The target is a bacterial histidyl-tRNA synthetase, modelled with this sequence: MSRPIIKPTTLKGFRDYLPSAMMAREKLIDTARQVYRSYGFSPIDTPALEHAEILLGKGGDESDKQLFRFLDNGGRDVALRFDLTVPLARFVAQHIHEVGTPFKRYHIGTVWRGENTQKGRYREFMQCDFDTIGTTSNASDIETLLVIHDLFERLGFAKFTIRINNRLVLNRKSHRRND

The starting design is a 72-residue minibinder: MKITKVNMFDLDGEKAVKDILDTLREELDNEEVLKEAEELVEELAKTSSGIILVFFEDDDGDKGVFIPSKKK

The predicted pose of the binder on its target:
């Protein structure tokens, strides 16, 4: 008598990246990293797990449908991060006196969303966030636009457009002049 | 303007493209803008295996997205 063989499948909404797909993915990551570092942004990382109350904010309703949330072995209520913004807020609250302001950071990492009603979507994906914390200067806003432009240009796009809710705003068409 | 997230998307296969289109629907609520954004993504999927989209909130609280294009 023998027991059934475990079928080698991934969880719904999760995927493997074969070498060619992973090489393409790494090129995007490397480009983002190079652009961010060229503008003086510094890398951070944060844990994949947070106390669930951190991710819910101020006691949100229905949040269980959107979080991969569980009790850990010690009985703590934890969840996987669903973005890189809430972990950044927690990071800043803990470390502002060590990192100072303005603080220019980038964070390339995986996030998870466990929505029950959105079957067929990826539940695990990557973000490449960058932010300047602790300033509202015009120079910071201009720099943000330069970062975005440089990112898309390095990815080989000649033009990009801005979509805002009720309107389309075209940015300036980029002509390649560099060698 | 405040960048809210920068997402990396795969464009390889119907599920990957559907994932981006569903994300755009969550972020954009104007049907004409959404339709044009969807057309750009579908066209990019013909020639690219991945893309980065940059989402933002403007000073009025309106949500937007930067979408790259190869068109003139």
């Amino acid at each position: 008598m023998s027991r059934p063989i475990i079928k080698p499948t991934t969880l719904k909404g999760f995927r493997d990246y074969l070498p060619s797909a992973m090489m393409a993915r790494e090129k995007l990551i490397d480009t983002a990293r190079q652009v961010y570092r060229s503008y003086g942004f510094s890398p951070i990382d944060t844990p994949a797990l947070e106390h669930a109350e951190i991710l819910l904010g101020k006691g949100g309703d229905e949040s269980d449908k959107q979080l991969f949330r569980f009790l850990d072995n010690g009985g703590r209520d934890v969840a996987l991060r669903f973005d890189l913004t809430v972990p950044l807020a927690r990071f800043v609250a803990q470390h502002i006196h060590e990192v100072g302001t303005p603080f220019k950071r980038y964070h390339i990492g995986t996030v998870w969303r466990g929505e029950n009603t959105q079957k067929g979507r990826y539940r695990e994906f990557m973000q490449c966030d960058f932010d300047t914390i602790g300033t509202t200067s015009n120079a910071s806003d201009i720099e943000t636009l330069l970062v975005i432009h440089d990112l898309f240009e390095r990815l080989g796009f000649a033009k990009f457009t801005i979509r805002i809710n009720n309107r389309l705003v075209l940015n300036r068409k980029s002509h390649r002049r560099n060698d | 303007m405040k960048i809210t997230k920068v997402n990396m998307f795969d464009l390889d296969g119907e599920k990957a493209v559907k994932d981006i289109l569903d994300t755009l629907r969550e972020e954009l609520d104007n049907e004409e803008v959404l339709k044009e954004a969807e057309e750009l993504v579908e066209e990019l999927a013909k020639t690219s295996s991945g893309i980065i989209l940059v989402f933002f909130e403007d000073d009025d609280g309106d949500k937007g997205v930067f979408i790259p294009s190869k068109k003139k």

The binder's first strand pairs with the target's backbone at Met126 and Cys128, and its third strand pairs along target Lys159 to Asn165. Between them, the target offers a hydrophobic surface, with arginines around its rim. All structures and outcomes here are computed, and none rests on a binding measurement.

## Round 1: Val6Glu

Is Val6Glu predicted to favour binding or disfavour it?

Result: It strongly disfavours it, leaving no reliable pose. In the first strand, binder Val6 rests against target Cys128, Asp129 and Phe130. Glutamate probably suffers from burying its charge there, close to an aspartate.

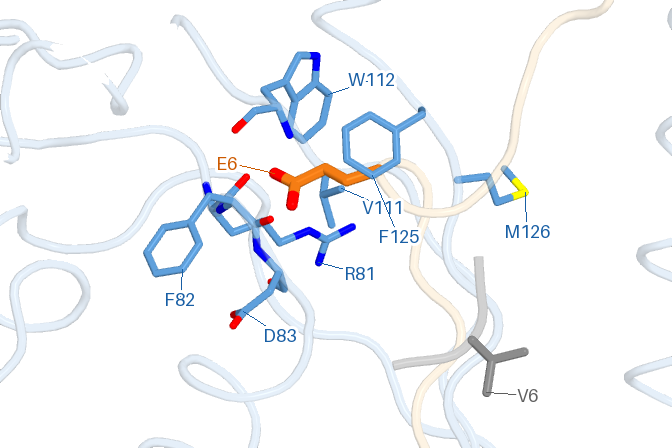
Val6Glu laid onto the earlier pose near target Phe125 and Met126, with the old side chain gray, the new one orange and target residues blue. Here and below, any dashes link polar atoms that lie close in one sampled model; only those that persist from model to model count as bonds in the text.

## Round 2: Val54Ile

In predicted binding, is Val54Ile an improvement or a regression?

Result: A large regression. Binder Val54, in the second strand, touches target Ile148 and Phe152. Isoleucine adds only one carbon, yet the binder can no longer be placed confidently, which suggests a tight fit.

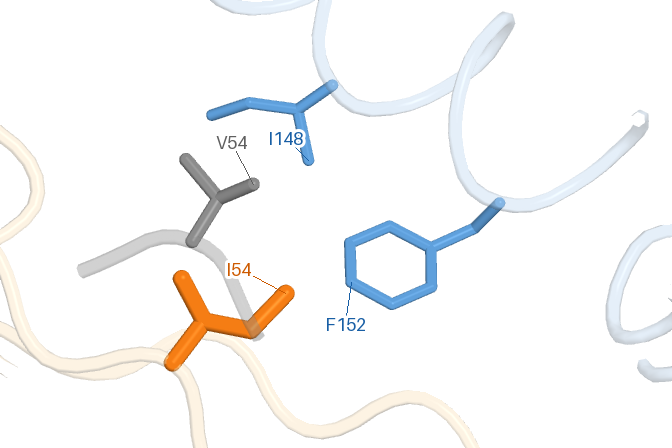
Val54Ile with target Ile148 and Phe152.

## Round 3: Leu44Ala and Val65Tyr

Are Leu44Ala and Val65Tyr expected to leave the target bound more firmly?

Result: No, far less firmly, with no dependable pose. Binder Leu44 meets target Phe157, and binder Val65 pairs with target Arg163. Alanine may leave a gap or tyrosine may crowd the strand, but their effects cannot be separated.

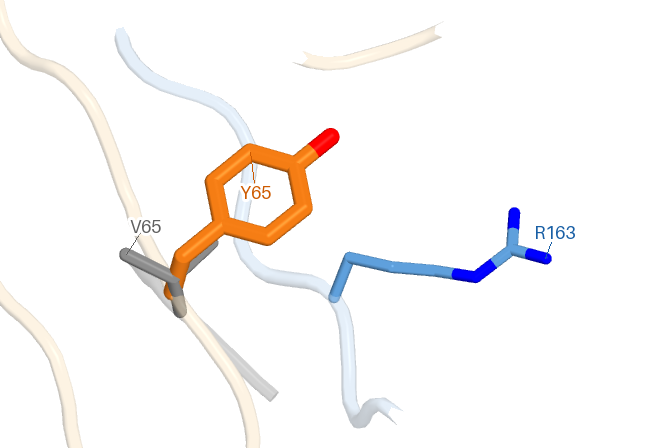
Val65Tyr with target Arg163.

## Round 4: Ala16Phe and Asp22Glu

If the binder carried Ala16Phe and Asp22Glu in its first helix, would modelled binding get stronger?

Result: No, it would weaken. Binder Ala16 grazes target Tyr122, whereas phenylalanine finds no lasting contact. Binder Glu22 lies against target Arg121, as aspartate does. These contacts do not clearly explain the loss.

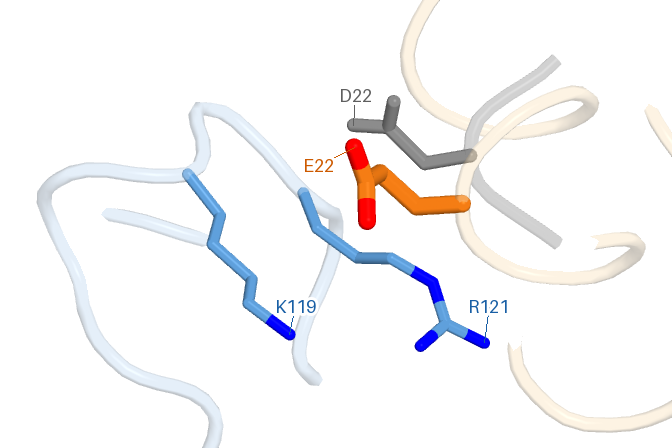
Asp22Glu with target Lys119 and Arg121.

## Round 5: Met8Leu and Asp22Tyr

With Met8Leu and Asp22Tyr, is binding predicted to be tighter or looser?

Result: Tighter, and both substitutions carry forward. Binder Leu8 keeps methionine's contacts with target Arg25, Leu28, Ile29, Met126 and Cys128. Binder Tyr22 retains target Arg121 and also reaches Lys119. Its ring may suit their hydrocarbon stems, although either substitution could supply the gain.

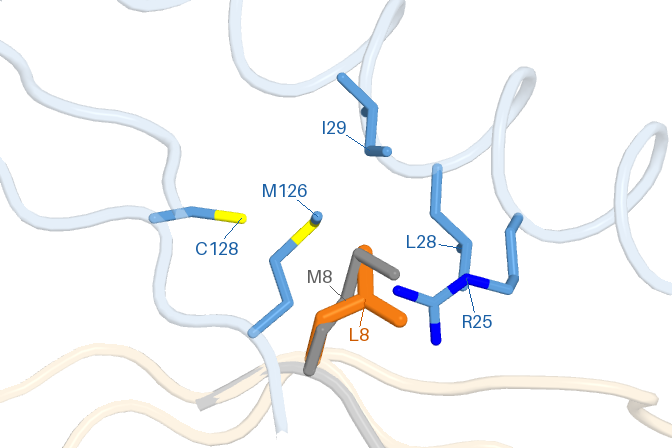
Met8Leu with target Arg25, Leu28, Ile29, Met126 and Cys128.

## Round 6: Ser69Trp

Should you prioritize Ser69Trp when choosing binders to make?

Result: No, predicted binding falls sharply and the pose becomes uncertain. Binder Ser69 hydrogen-bonds to the backbone of target Lys159 through both its backbone and its hydroxyl. Tryptophan removes the hydroxyl and may obstruct the strand pairing.

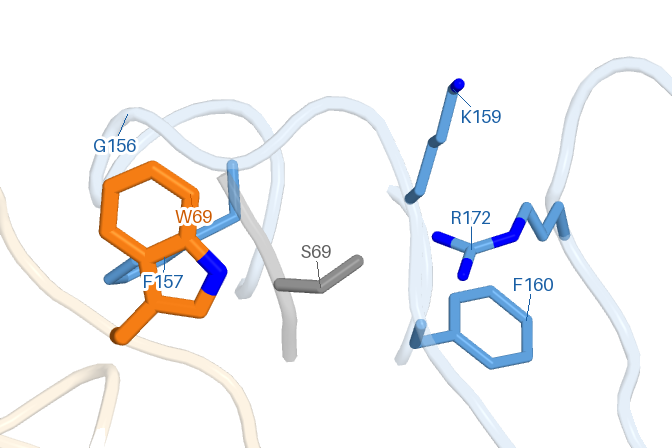
Ser69Trp laid onto the earlier pose near target Phe157, Lys159 and Phe160.

## Round 7: Gly50Phe and Ile52Trp

Do Gly50Phe and Ile52Trp favour or disfavour computed binding?

Result: They heavily disfavour it, and no convincing complex emerges. Binder Gly50 brushes target Leu28, while binder Ile52 nestles among target Leu28, Leu151 and Leu155. Two aromatic side chains probably overfill this space, though neither is tested alone.

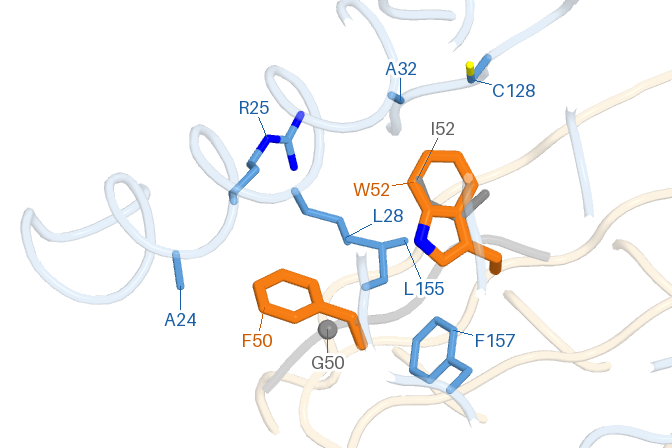
Gly50Phe and Ile52Trp with target Leu28, Leu155 and Phe157.

## Round 8: Asp10Lys

Is Asp10Lys a predicted improvement or a regression from the best design so far?

Result: A severe regression, without a trustworthy pose. Binder Asp10 forms a salt bridge with target Arg15. Lysine reverses the charge, presumably turning attraction into repulsion.

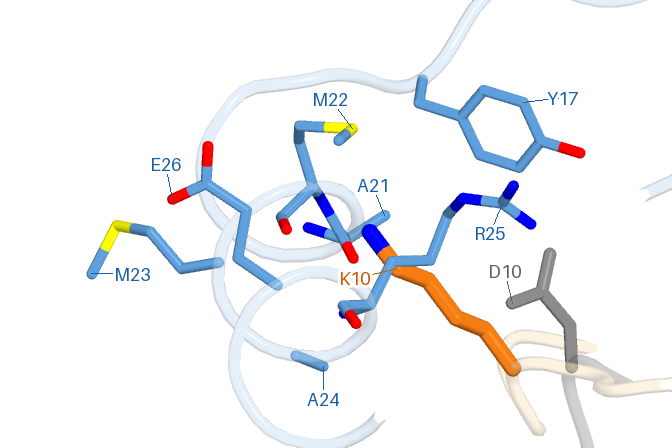
Asp10Lys laid onto the earlier pose near target Tyr17 and Arg25.

## Round 9: Asp62Ser

Does Asp62Ser leave the target bound more firmly in the prediction?

Result: No, about as firmly, so it is not adopted. Binder Asp62, in the third strand, hydrogen-bonds to target Asn166, whereas serine simply touches it. That bond appears to contribute little.

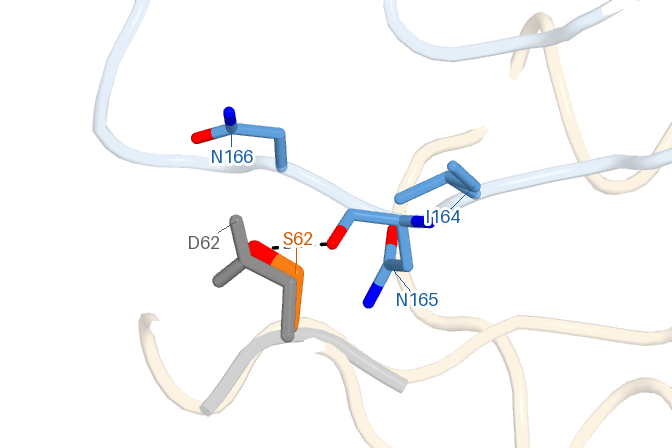
Asp62Ser with target Ile164, Asn165 and Asn166.

## Round 10: Pro68Leu

If the binder carried Pro68Leu, would its predicted binding strengthen?

Result: No, it would weaken greatly, leaving its placement unresolved. Binder Pro68 sits against target Phe152 and Phe157. Leucine is also hydrophobic, so proline's compact shape or backbone restraint probably matters.

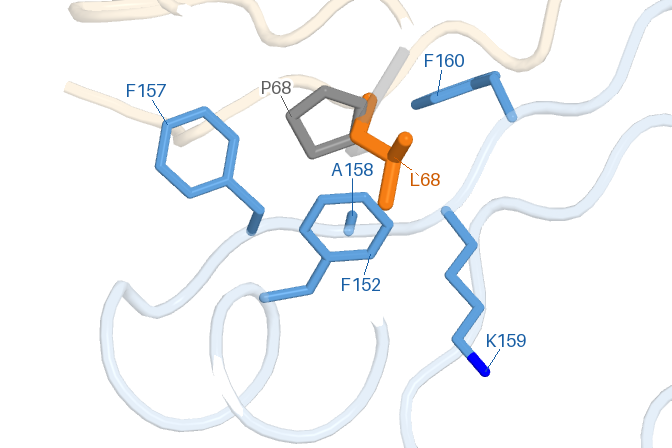
Pro68Leu with target Phe152 and Phe157.

## Round 11: Glu36Val

Is the Glu36Val variant expected to bind more tightly or more loosely than the best design so far?

Result: Much more loosely. Binder Glu36, in the second helix, forms a salt bridge with target Arg163 and touches Leu168. Valine keeps only the packing against Arg163, and the pose shifts. Binder Phe56 gains contact with that arginine as binder Val33 loses it, and binder Asp29 loses a hydrogen bond to target Asn165. The salt bridge may hold this region in place.

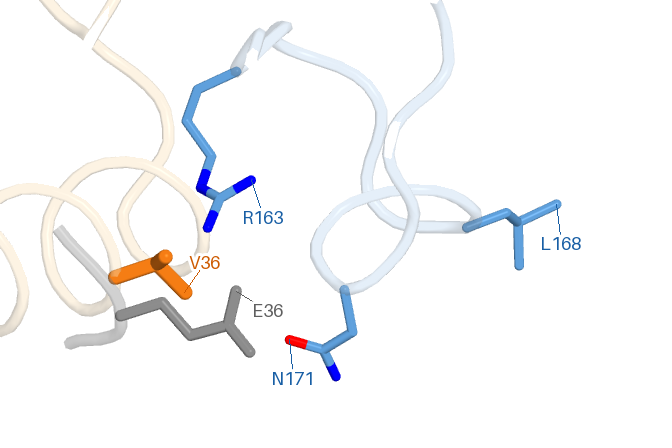
Glu36Val with target Arg163 and Leu168.

## Round 12: Asn7Lys and Pro68Phe

Should you prioritize a binder with Asn7Lys and Pro68Phe?

Result: No, computed binding drops steeply, with no credible pose. Binder Asn7 hydrogen-bonds to target Gln127, which lysine may fail to do. Replacing binder Pro68 is already costly in round 10, so lysine's share is unknown.

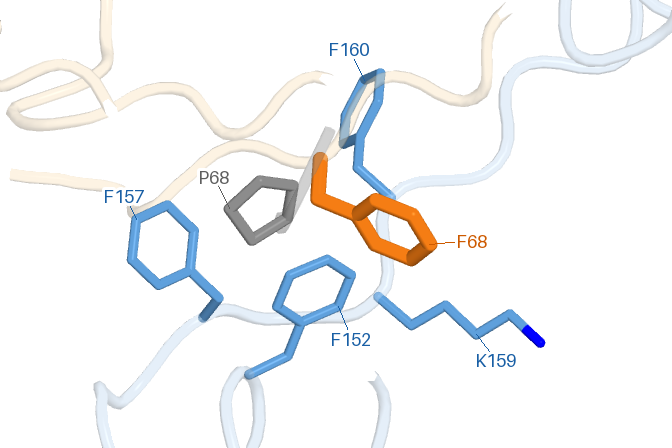
Pro68Phe with target Phe152 and Phe157.

## Round 13: Leu8Tyr

Does Leu8Tyr favour modelled binding or disfavour it?

Result: It greatly disfavours it, and the pose is unreliable. Binder Leu8 occupies a pocket that includes target Leu28, Ile29 and Met126. The pocket accepts methionine and leucine, so tyrosine is probably too bulky or too polar.

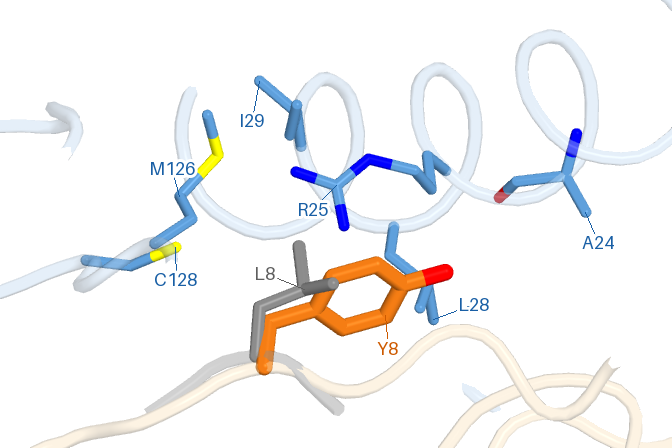
Leu8Tyr laid onto the earlier pose near target Leu28, Ile29 and Met126.

## Round 14: Tyr22Ile

In predicted binding, is Tyr22Ile an improvement or a regression?

Result: An improvement, and it carries forward. Binder Ile22 stays against target Arg121 but gives up Lys119, while binder Val54 loses contact with target Phe152. Those losses do not explain the gain, but a compact hydrophobic side chain may fit the arginine's stem better.

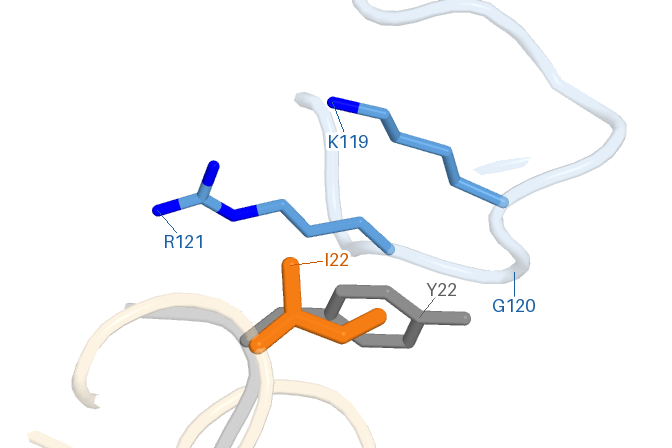
Tyr22Ile with target Lys119, Gly120 and Arg121.

## Round 15: Asp10Phe and Ser69Lys

Are Asp10Phe and Ser69Lys predicted to give a firmer hold on the target?

Result: No, a far weaker one, with no clear pose. Binder Asp10 now forms salt bridges with target Arg15 and Arg25 and a hydrogen bond with Tyr17, none of which phenylalanine can make. Binder Lys69 would also bring positive charge near target Lys159. Either change could be responsible.

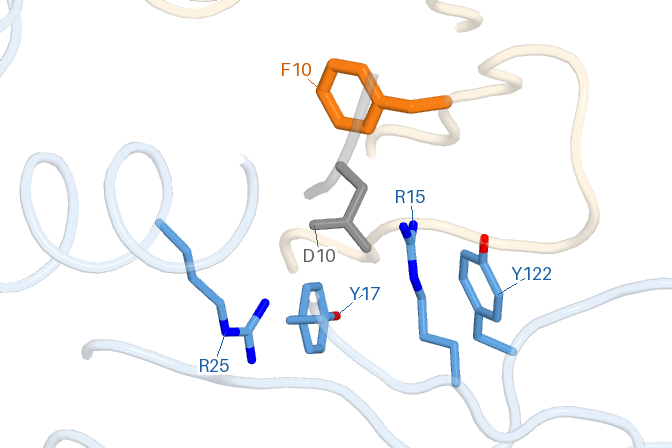
Asp10Phe laid onto the earlier pose near target Arg15, Tyr17 and Arg25.

## Round 16: Gly64Tyr

If the binder carried Gly64Tyr, would computed binding get stronger?

Result: No, it would weaken drastically, and the binder cannot be reliably placed. Binder Gly64 only skims target Arg163 and Ile164, but both its neighbours hydrogen-bond to the target's backbone. A large ring may disturb that pairing.

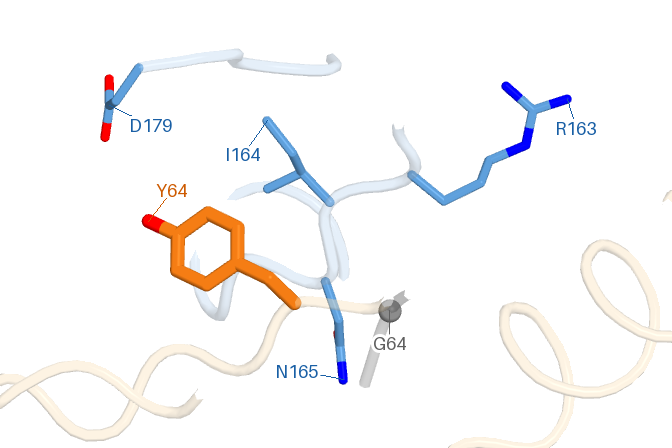
Gly64Tyr with target Arg163, Ile164 and Asn165.

## Round 17: Leu44Phe

Is the Leu44Phe variant predicted to bind more tightly or more loosely?

Result: Far more loosely. From the binder's second helix, phenylalanine touches target Phe157 as leucine does, but binder Ile51 loses its contact with that residue. The larger ring may disrupt their shared packing.

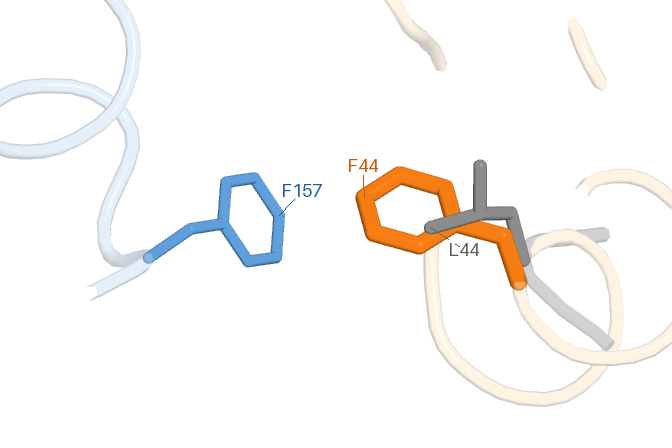
Leu44Phe with target Phe157.

## What this target wants

The best design overall carries Met8Leu and Asp22Ile, and is predicted to bind far better than the start: MKITKVNLFDLDGEKAVKDILITLREELDNEEVLKEAEELVEELAKTSSGIILVFFEDDDGDKGVFIPSKKK

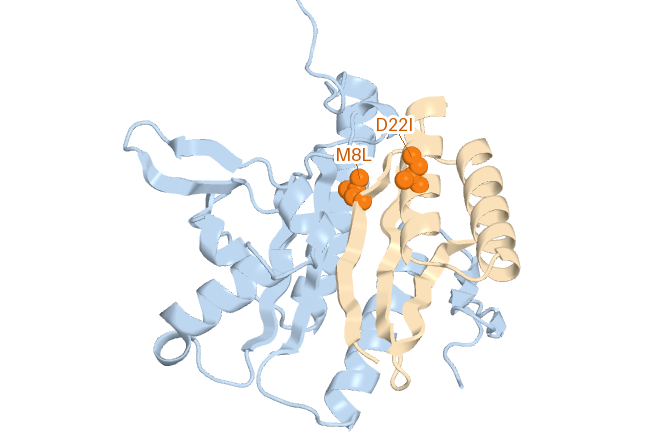
The final complex, with the target pale blue, the binder pale orange and side chains that differ from the start as orange spheres.

The predictions favour a binder that pairs with both target strands, through binder positions 6 and 8 on one side and 63, 65, 67 and 69 on the other. They favour closely fitted hydrophobic side chains, as at binder Val6, Leu8, Leu44, Val54 and Pro68. Binder Ile52, Phe56 and Phe66 also cover the hydrophobic surface, though none is tested alone.

At the rim, the predictions favour acids at binder positions 10 and 36, the first facing target Arg15 and Arg25, the second Arg163. Binder position 22 packs against target Arg121 without a salt bridge, and isoleucine fares best of the residues tried there.

They argue against burying a charge at binder position 6, removing the acids at 10 and 36, replacing Pro68, or adding bulk at 8, 44, 54, 64 and 69, even when the new side chain is hydrophobic.